# Designing an antibody Fv against a DUF1858 domain-containing protein

The target, from a Chloroflexota bacterium: MARRMRITRKTRIEDILDRYPHAVAVLDEFGVYFDPFTYVNLKATVEEAAGYNAVKDHKAFLHALQKAVDNPPPKE

The starting Fv, numbered sequentially along each chain: VH: EVQLQQSGPELVKPGASVKVSCKASGYDISKYGTYWVKQNHGESLEWIAYINLKDNLLFYNQKFQGKATVTLDKSSSTAFMHLNSLTSEDSAVYYCARIDSAYGFWGQGTLVTVSA VL: QAVVTQESALTTSPGETVTLTCRSSTGAVTMDNWANWVQEKPDHLFSGLIGVTSIRYPGVPARFSGSLTGDKAVLTITGAQTEDEAIYFCALFYDPHWVFGGGTKLTVL

Modelled complex:
């Protein structure tokens, strides 16, 4: 069984989504979104993405990401 | 809730210009990127342009530089694409779209027919 | 100049799992290509399915999934439905422009 990823302020968003694509719902909840022309958020760390998007509560954002990683959805 | 409503079909003569509108509802169009796409007779798709006012970004497919000009009006939540010097090769269905990590939403399309 | 290649047509039956592929002429498809899957139904009705390779857009049924497999982007429909009969386009980003594949016509008997 693969070890769950520890989410820190320095974890890159793209690394989270590569392994845990369902975490995109947390990004959407906190107003963090991206497309290829604004890929800065995808290449960013958690703390950089929160700053770029003016996320109000950075600690809540980080905890929500960890919660999503720790609680993957049932298999489809 | 998210909706992109495009202007109606256009029938025009060669050499004319058209302006296609794309009104966003359910979000502030000035905060997200908007794409324009051409669907040709053979149903192939070509990317035309991308505009994002928030980050002051404007990109064109080189094939459409000089042909297409895209703008955005924040107050009406409407994106526009202007096509100039139309020829029969410009006859197509044109789409606006919002494509990002949150949505992949397309307008209903605008048929442009260039006929003598 | 990059070319994006898809199967021209595929046939499946209700309840079957079907896989659509999206190949890049420049090499392996990666996350940097931002693989995007779009469904076209009659009459030019386009709906986004999958963005950023694997992100299912709101309202898209769970039977649709996107992934990178081998060197390709892949759209998998697990338990195909008759209403899934449509044309499926993939698009790949090659900074700073997008290239669409030719589309796959999926027939569900």

All structures and binding outcomes here were computed, not measured.

## Mutant 1

The first mutant had lysine in place of light Ser54, a CDR-L2 residue that only grazed target Pro21. Following this replacement, the target was predicted to be bound better than by the starting design, and the mutant became the current lead.

The lysine packed against target Pro21 and gave target Asp18 both a salt bridge and a backbone hydrogen bond. Its length and positive charge probably suited this acidic helix. Heavy Tyr103 also gained contacts with target Asp28 and Tyr33.

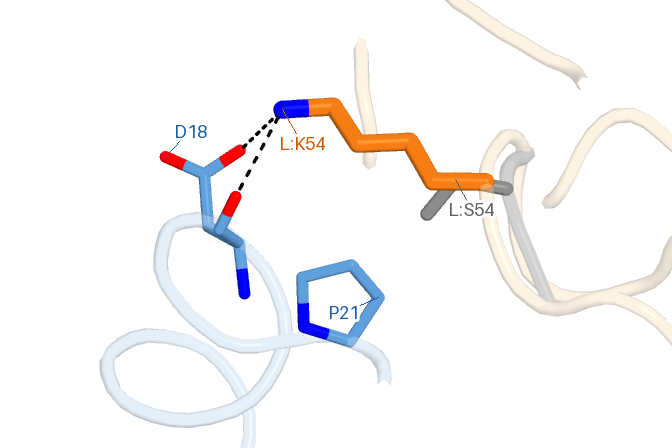
Lysine in place of light Ser54 near target Asp18 and Pro21, with the old side chain gray, the new one orange and target residues blue. Each close-up shows one of several predicted models, with close polar atoms joined by dashes; the discussion ignores those that don't recur across predictions.

## Mutant 2

Arginine stood in place of heavy Tyr35, glutamate in place of heavy Ser101 and tyrosine in place of light Ile55. The old residues had respectively packed on target Phe37, hydrogen-bonded to the backbone of target Phe34, and lain against target Leu17, Pro21 and Val24. Predicted binding afterward was far weaker, and the lead was kept.

No reliable complex emerged. Two charges and a bulky ring had entered largely nonpolar surroundings, but their effects could not be separated.

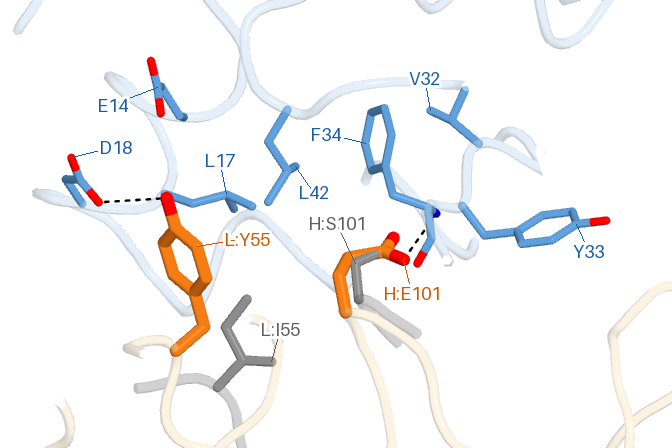
Glutamate in place of heavy Ser101 and tyrosine in place of light Ile55, with target residues including Leu17 and Phe34.

## Mutant 3

Isoleucine was put in place of heavy Tyr50, which had hydrogen-bonded to target Asp35 and packed against both it and Phe37. The replacement hurt predicted binding and was dropped.

Isoleucine still met target Phe37 but lost Asp35 entirely. The site seemed to need both tyrosine's long ring and its polar tip.

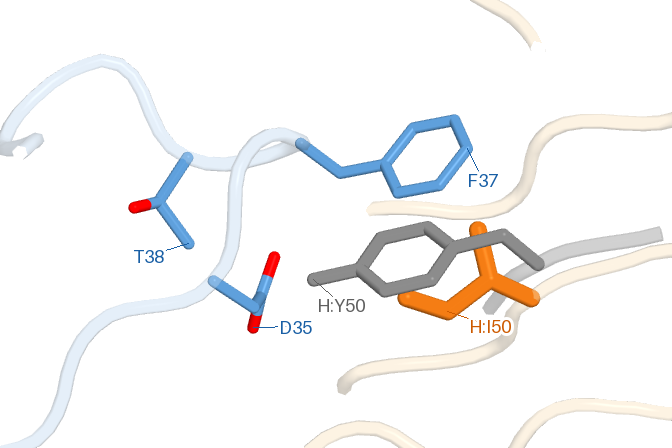
Isoleucine in place of heavy Tyr50, with target Asp35, Phe37 and Thr38.

## Mutant 4

This mutant carried arginine in place of light Met31, which had rested against target Asp18 from CDR-L1. The model rated it a more potent binder, and it became the current lead.

Arginine formed salt bridges with target Glu14 and Asp15. Pairing with two carboxylates apparently outweighed any repulsion from nearby target Arg12.

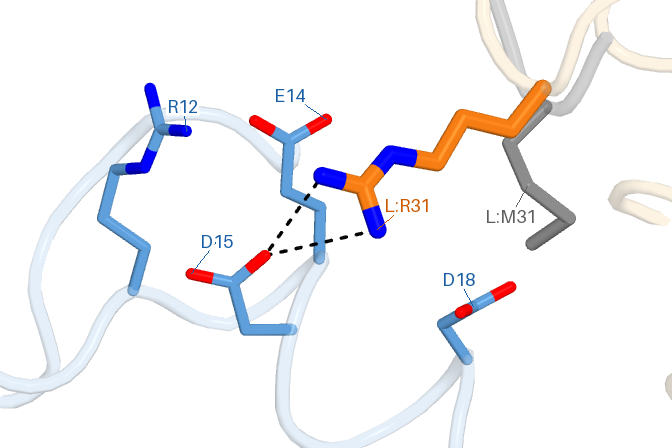
Arginine in place of light Met31, with target Arg12, Glu14, Asp15 and Asp18.

## Mutant 5

Phenylalanine went in place of heavy Tyr32 and serine in place of heavy Ala102; both old residues had packed on target Tyr33. Once the pair was in the sequence, predicted affinity was higher, and both were carried forward.

Each kept its contact with target Tyr33, and the serine also reached target Asp28. A small polar group may have suited that acidic neighbor, although neither replacement was tested alone.

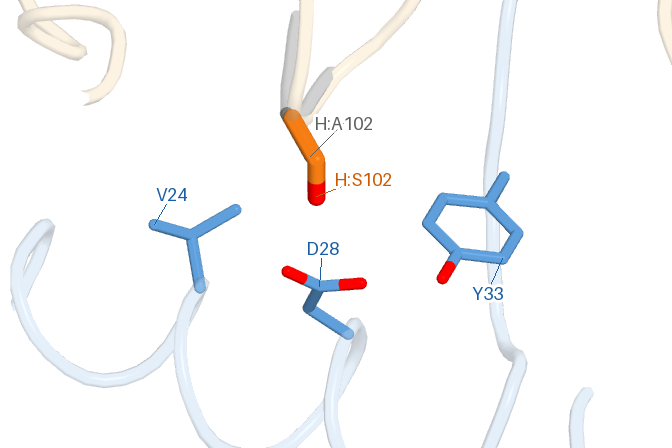
Serine in place of heavy Ala102, with target Val24, Asp28 and Tyr33.

## Mutant 6

Glutamate was tried in place of light Ile55, which sat against target Leu17 and Val24. Following this replacement, the target was expected to be bound far worse than by the current lead, which was retained.

The model could not place the Fv with confidence. A carboxylate was probably costly to bury against these hydrocarbon side chains.

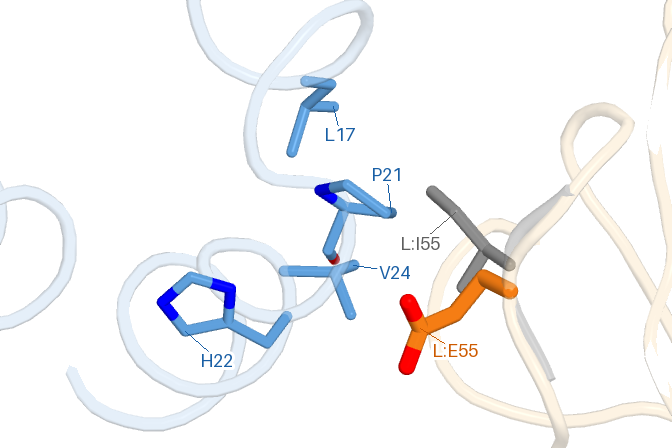
Glutamate in place of light Ile55, with target Leu17, Pro21, His22 and Val24.

## Mutant 7

Isoleucine stood in place of heavy Tyr35, one of several residues surrounding target Phe37. Computed binding afterward was about the same, so the lead stayed.

Isoleucine preserved the contact with target Phe37, although heavy Leu57 lost its own. Nonpolar packing seemed sufficient here, with or without a ring.

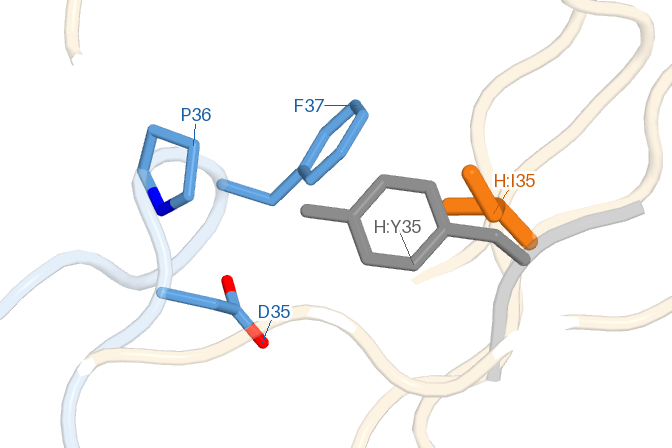
Isoleucine in place of heavy Tyr35, with target Asp35, Pro36 and Phe37.

## Mutant 8

This mutant had glutamate in place of light Pro96, a CDR-L3 residue that just brushed target Phe37. The replacement made little difference to predicted binding and was not kept.

Glutamate was equally peripheral, which probably let its charge remain in water.

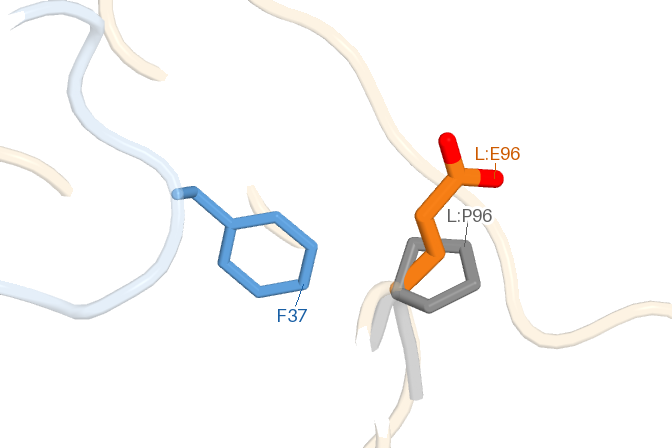
Glutamate in place of light Pro96, with target Phe37.

## Mutant 9

Tryptophan went in place of light Ile55, the partner of target Leu17 and Val24. It rendered the binder far less potent in the prediction, and the lead was unchanged.

The indole touched target Leu17 and Leu42 but missed Val24, and light Arg31 lost its salt bridge to target Asp15. Its bulk may have shifted the neighboring loop. Together with the glutamate and tyrosine mutants, this suggested a site for a compact nonpolar residue.

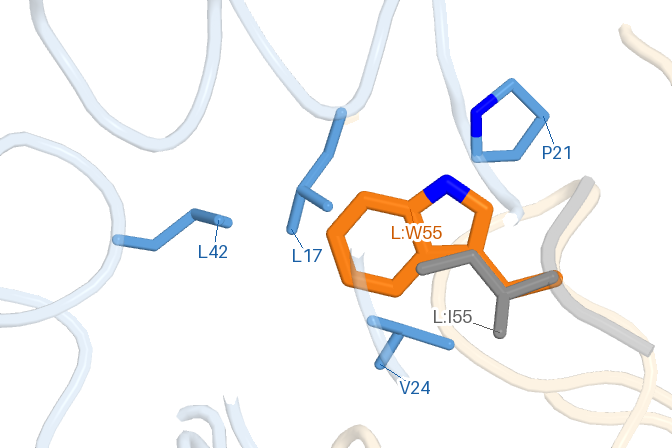
Tryptophan in place of light Ile55, with target Leu17, Pro21, Val24 and Leu42.

## Mutant 10

Lysine was put in place of heavy Ser101, a CDR-H3 residue that packed on target Phe34 and hydrogen-bonded to its backbone through both main chain and side chain. Once lysine was present, predicted affinity was lower, and serine was retained.

Lysine kept the main-chain bond, packed on target Val24, Leu27 and Phe34, and formed a salt bridge with target Asp28. However, heavy Tyr103 lost its hydrogen bond to that aspartate, and heavy Ser102 lost packing. The new contacts may not have repaid these losses and the cost of a charge in a nonpolar site.

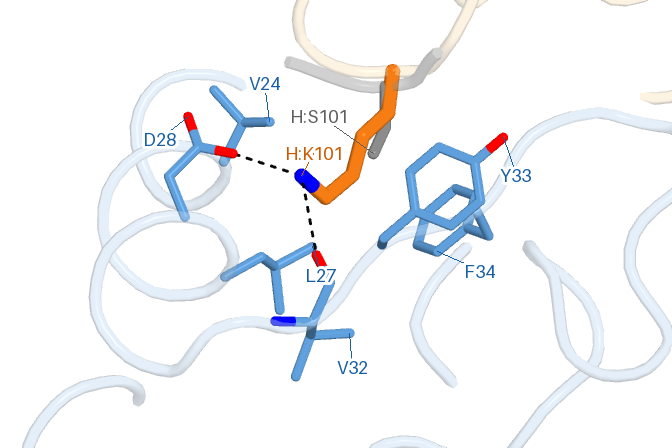
Lysine in place of heavy Ser101, with target residues including Leu27, Asp28 and Phe34.

## Mutant 11

Isoleucine stood in place of both heavy Ser101 and light Val29, and threonine in place of light Pro96. The serine had bonded to target Phe34, the valine had no lasting target contact, and the proline skimmed target Phe37. Following these replacements, the target was predicted to be bound better, and the triple mutant became the current lead.

Heavy Ile101 kept the main-chain bond and packed against target Leu17, Leu27 and Phe34, while heavy Lys54 gained contacts with target Tyr52. The two light-chain positions stayed peripheral. Filling a hydrophobic pocket was a plausible explanation, but no mutant isolated it.

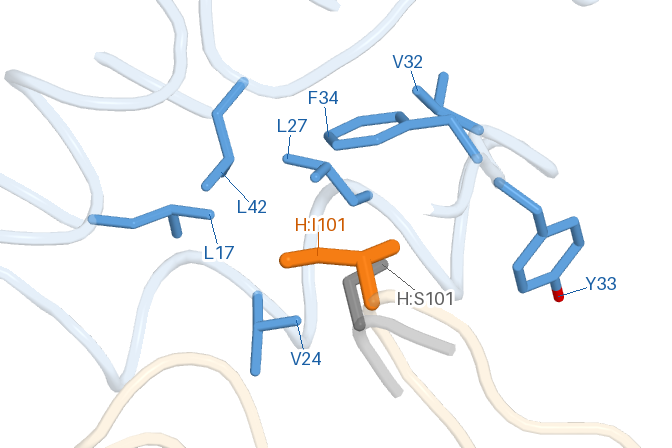
Isoleucine in place of heavy Ser101, with target residues including Leu17, Leu27 and Phe34.

## Mutant 12

Serine went in place of heavy Lys54, which packed on target Tyr52 and hydrogen-bonded to its backbone, and leucine in place of heavy Arg98, which grazed target Tyr33. Predicted binding afterward was weaker, and neither was kept.

Neither new residue held a target contact, and heavy Asp55 lost interactions with target Tyr39 and Tyr52. Serine may have been too short, though removing the arginine could also have altered CDR-H3.

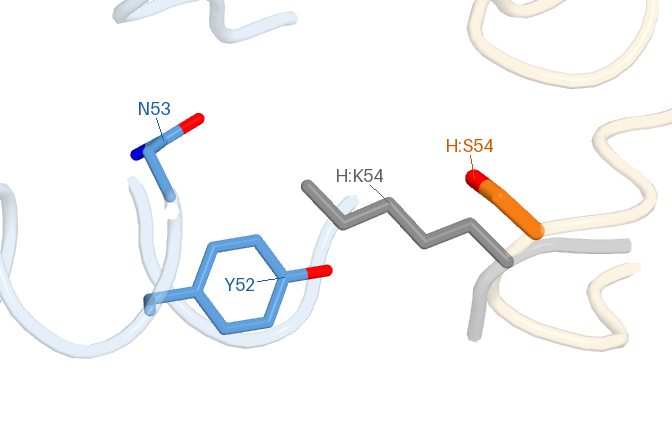
Serine in place of heavy Lys54, with target Tyr52 and Asn53.

## Mutant 13

This mutant had valine in place of heavy Asp55 and leucine in place of both light Trp34 and light Trp98. The aspartate had hydrogen-bonded to target Tyr39 and Tyr52. Light Trp34 had covered target Phe34, Asp35, Pro36 and Leu42, and light Trp98 target Pro36 and Phe37. The combination greatly hurt predicted binding and was discarded.

Valine lost the hydrogen bonds, light Leu34 kept only target Pro36, and light Leu98 scarcely reached target Phe37. Lost polar anchoring and lost aromatic surface could both have contributed.

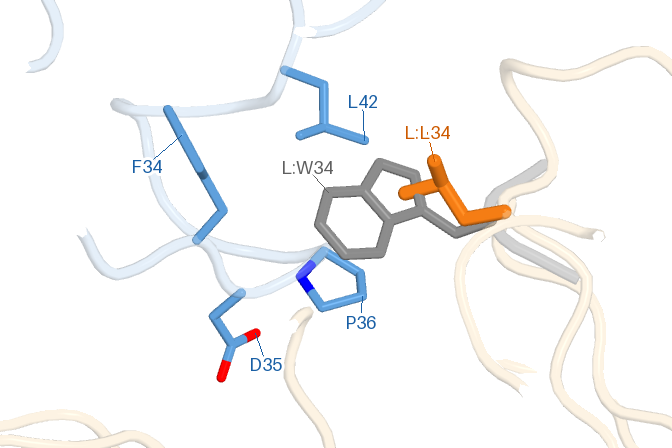
Leucine in place of light Trp34, with target Phe34, Asp35, Pro36 and Leu42.

## Mutant 14

Histidine stood in place of heavy Tyr50, lysine in place of heavy Arg98 and glycine in place of light Asp32. The tyrosine had engaged target Asp35 and Phe37, the arginine had brushed target Tyr33, and the aspartate had paired with target Lys43 while lying near target Glu14. The result was a less potent binder in the model, so the lead remained.

Histidine still hydrogen-bonded to target Asp35 but no longer packed against it, and the other two positions lost contact. The hydrogen bond alone may have been insufficient, although the causes were entangled.

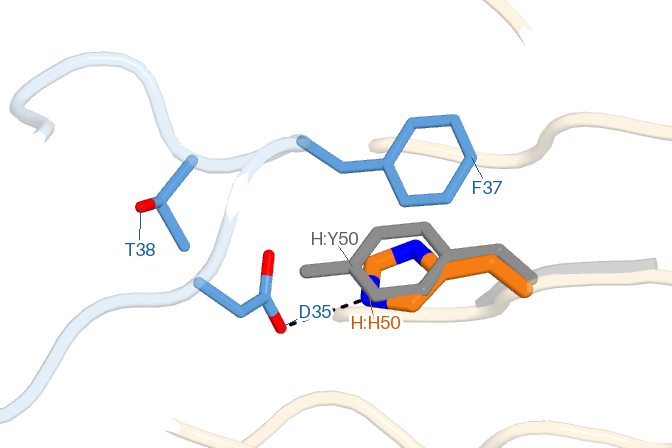
Histidine in place of heavy Tyr50, with target Asp35, Phe37 and Thr38.

## Mutant 15

Tyrosine was tried in place of heavy Phe59, which packed on target Phe37. With it in the sequence, predicted affinity was essentially unchanged, and the lead was kept.

The ring contact persisted, and the added hydroxyl found no target partner.

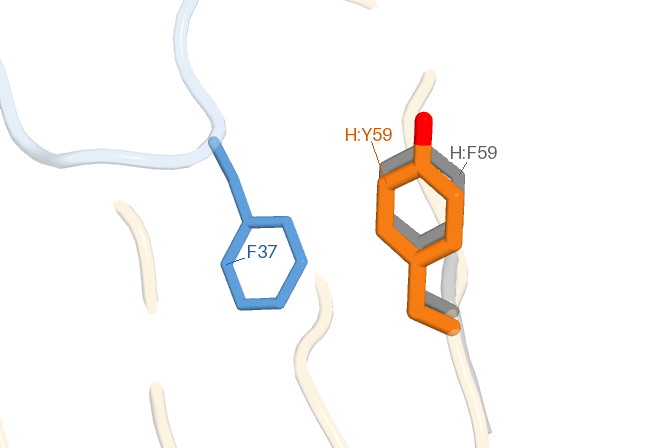
Tyrosine in place of heavy Phe59, with target Phe37.

## Mutant 16

Asparagine went in place of heavy Tyr103, glutamine in place of light Asp32 and tyrosine in place of light Phe93. The old residues had respectively engaged target Asp28 and Tyr33, paired with target Lys43, and packed on target Pro36 and Phe37. Following these replacements, the target was predicted to be bound about as well as by the current lead, which stayed.

Asparagine made only faint contact. Glutamine exchanged the salt bridge and a like-charge encounter for a hydrogen bond to target Glu14, and light Tyr93 added one to the backbone of target Pro36. Gains and losses may have canceled.

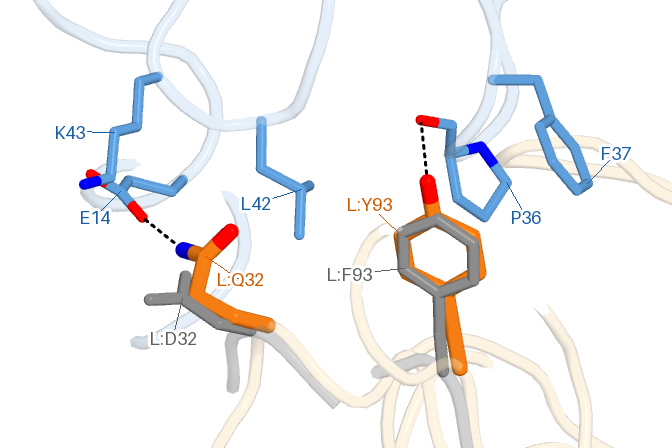
Tyrosine in place of light Phe93 and glutamine in place of light Asp32, with target residues including Glu14, Pro36 and Lys43.

## Mutant 17

Serine was put in place of heavy Leu57, which lay against target Tyr39. Computed binding afterward was about the same, and leucine was retained.

Serine lost that packing and merely grazed target Phe37, suggesting that the leucine had contributed little.

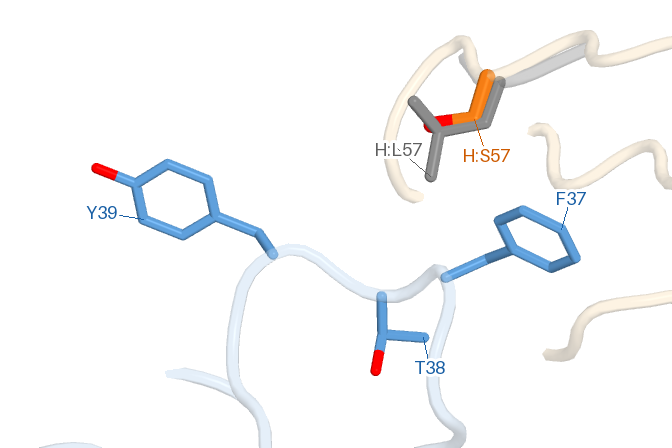
Serine in place of heavy Leu57, with target Phe37, Thr38 and Tyr39.

## Mutant 18

Histidine stood in place of heavy Gly33, which lightly touched target Asp35, and phenylalanine in place of heavy Tyr50, which hydrogen-bonded to it. The pair severely hurt predicted binding and was not adopted.

Histidine took over the bond to target Asp35, while phenylalanine kept only target Phe37. Heavy Trp47, Lys54 and Asp55 all lost contacts. Crowding by histidine, loss of the hydroxyl, or both may have disturbed the fit.

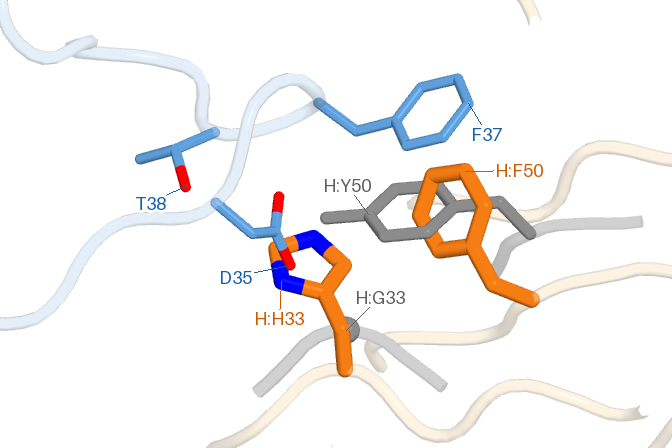
Phenylalanine in place of heavy Tyr50 and histidine in place of heavy Gly33, with target Asp35, Phe37 and Thr38.

## The final design

Mutant 11 was the best overall, with a confidently modelled interface and far stronger predicted binding than the starting design. It had acquired heavy Phe32, Ile101 and Ser102, and light Ile29, Arg31, Lys54 and Thr96.

Its sequence: VH: EVQLQQSGPELVKPGASVKVSCKASGYDISKFGTYWVKQNHGESLEWIAYINLKDNLLFYNQKFQGKATVTLDKSSSTAFMHLNSLTSEDSAVYYCARIDISYGFWGQGTLVTVSA VL: QAVVTQESALTTSPGETVTLTCRSSTGAITRDNWANWVQEKPDHLFSGLIGVTKIRYPGVPARFSGSLTGDKAVLTITGAQTEDEAIYFCALFYDTHWVFGGGTKLTVL

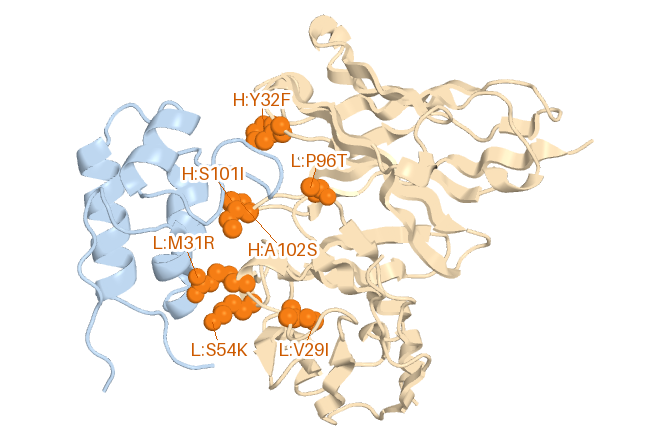
The final complex, with the target pale blue, the binder pale orange and side chains that differ from the start as orange spheres.

## What the target wanted

The predictions favored a nonpolar enclosure around target Pro36 and Phe37, supplied by heavy Tyr35, Trp47, Tyr50 and Phe59 and light Trp34, Phe93 and Trp98. Heavy position 50 did best with tyrosine, which both packed against and hydrogen-bonded to target Asp35. Heavy positions 35, 57 and 59 and light position 96 were more permissive.

Medium-sized aliphatic residues were favored at light position 55 and, less certainly, heavy position 101, facing target Leu17, Val24, Leu27 and Phe34. Long cations at light positions 31 and 54 suited target Glu14, Asp15 and Asp18. Heavy Lys54 and Asp55 added hydrogen bonds around target Tyr39 and Tyr52.

The predictions argued against charge at heavy position 101, charge or bulk at light position 55, and replacing heavy Tyr50. On the evidence of combined mutants only, they also discouraged shrinking the light-chain tryptophans or removing the polar side chains at heavy positions 54 and 55.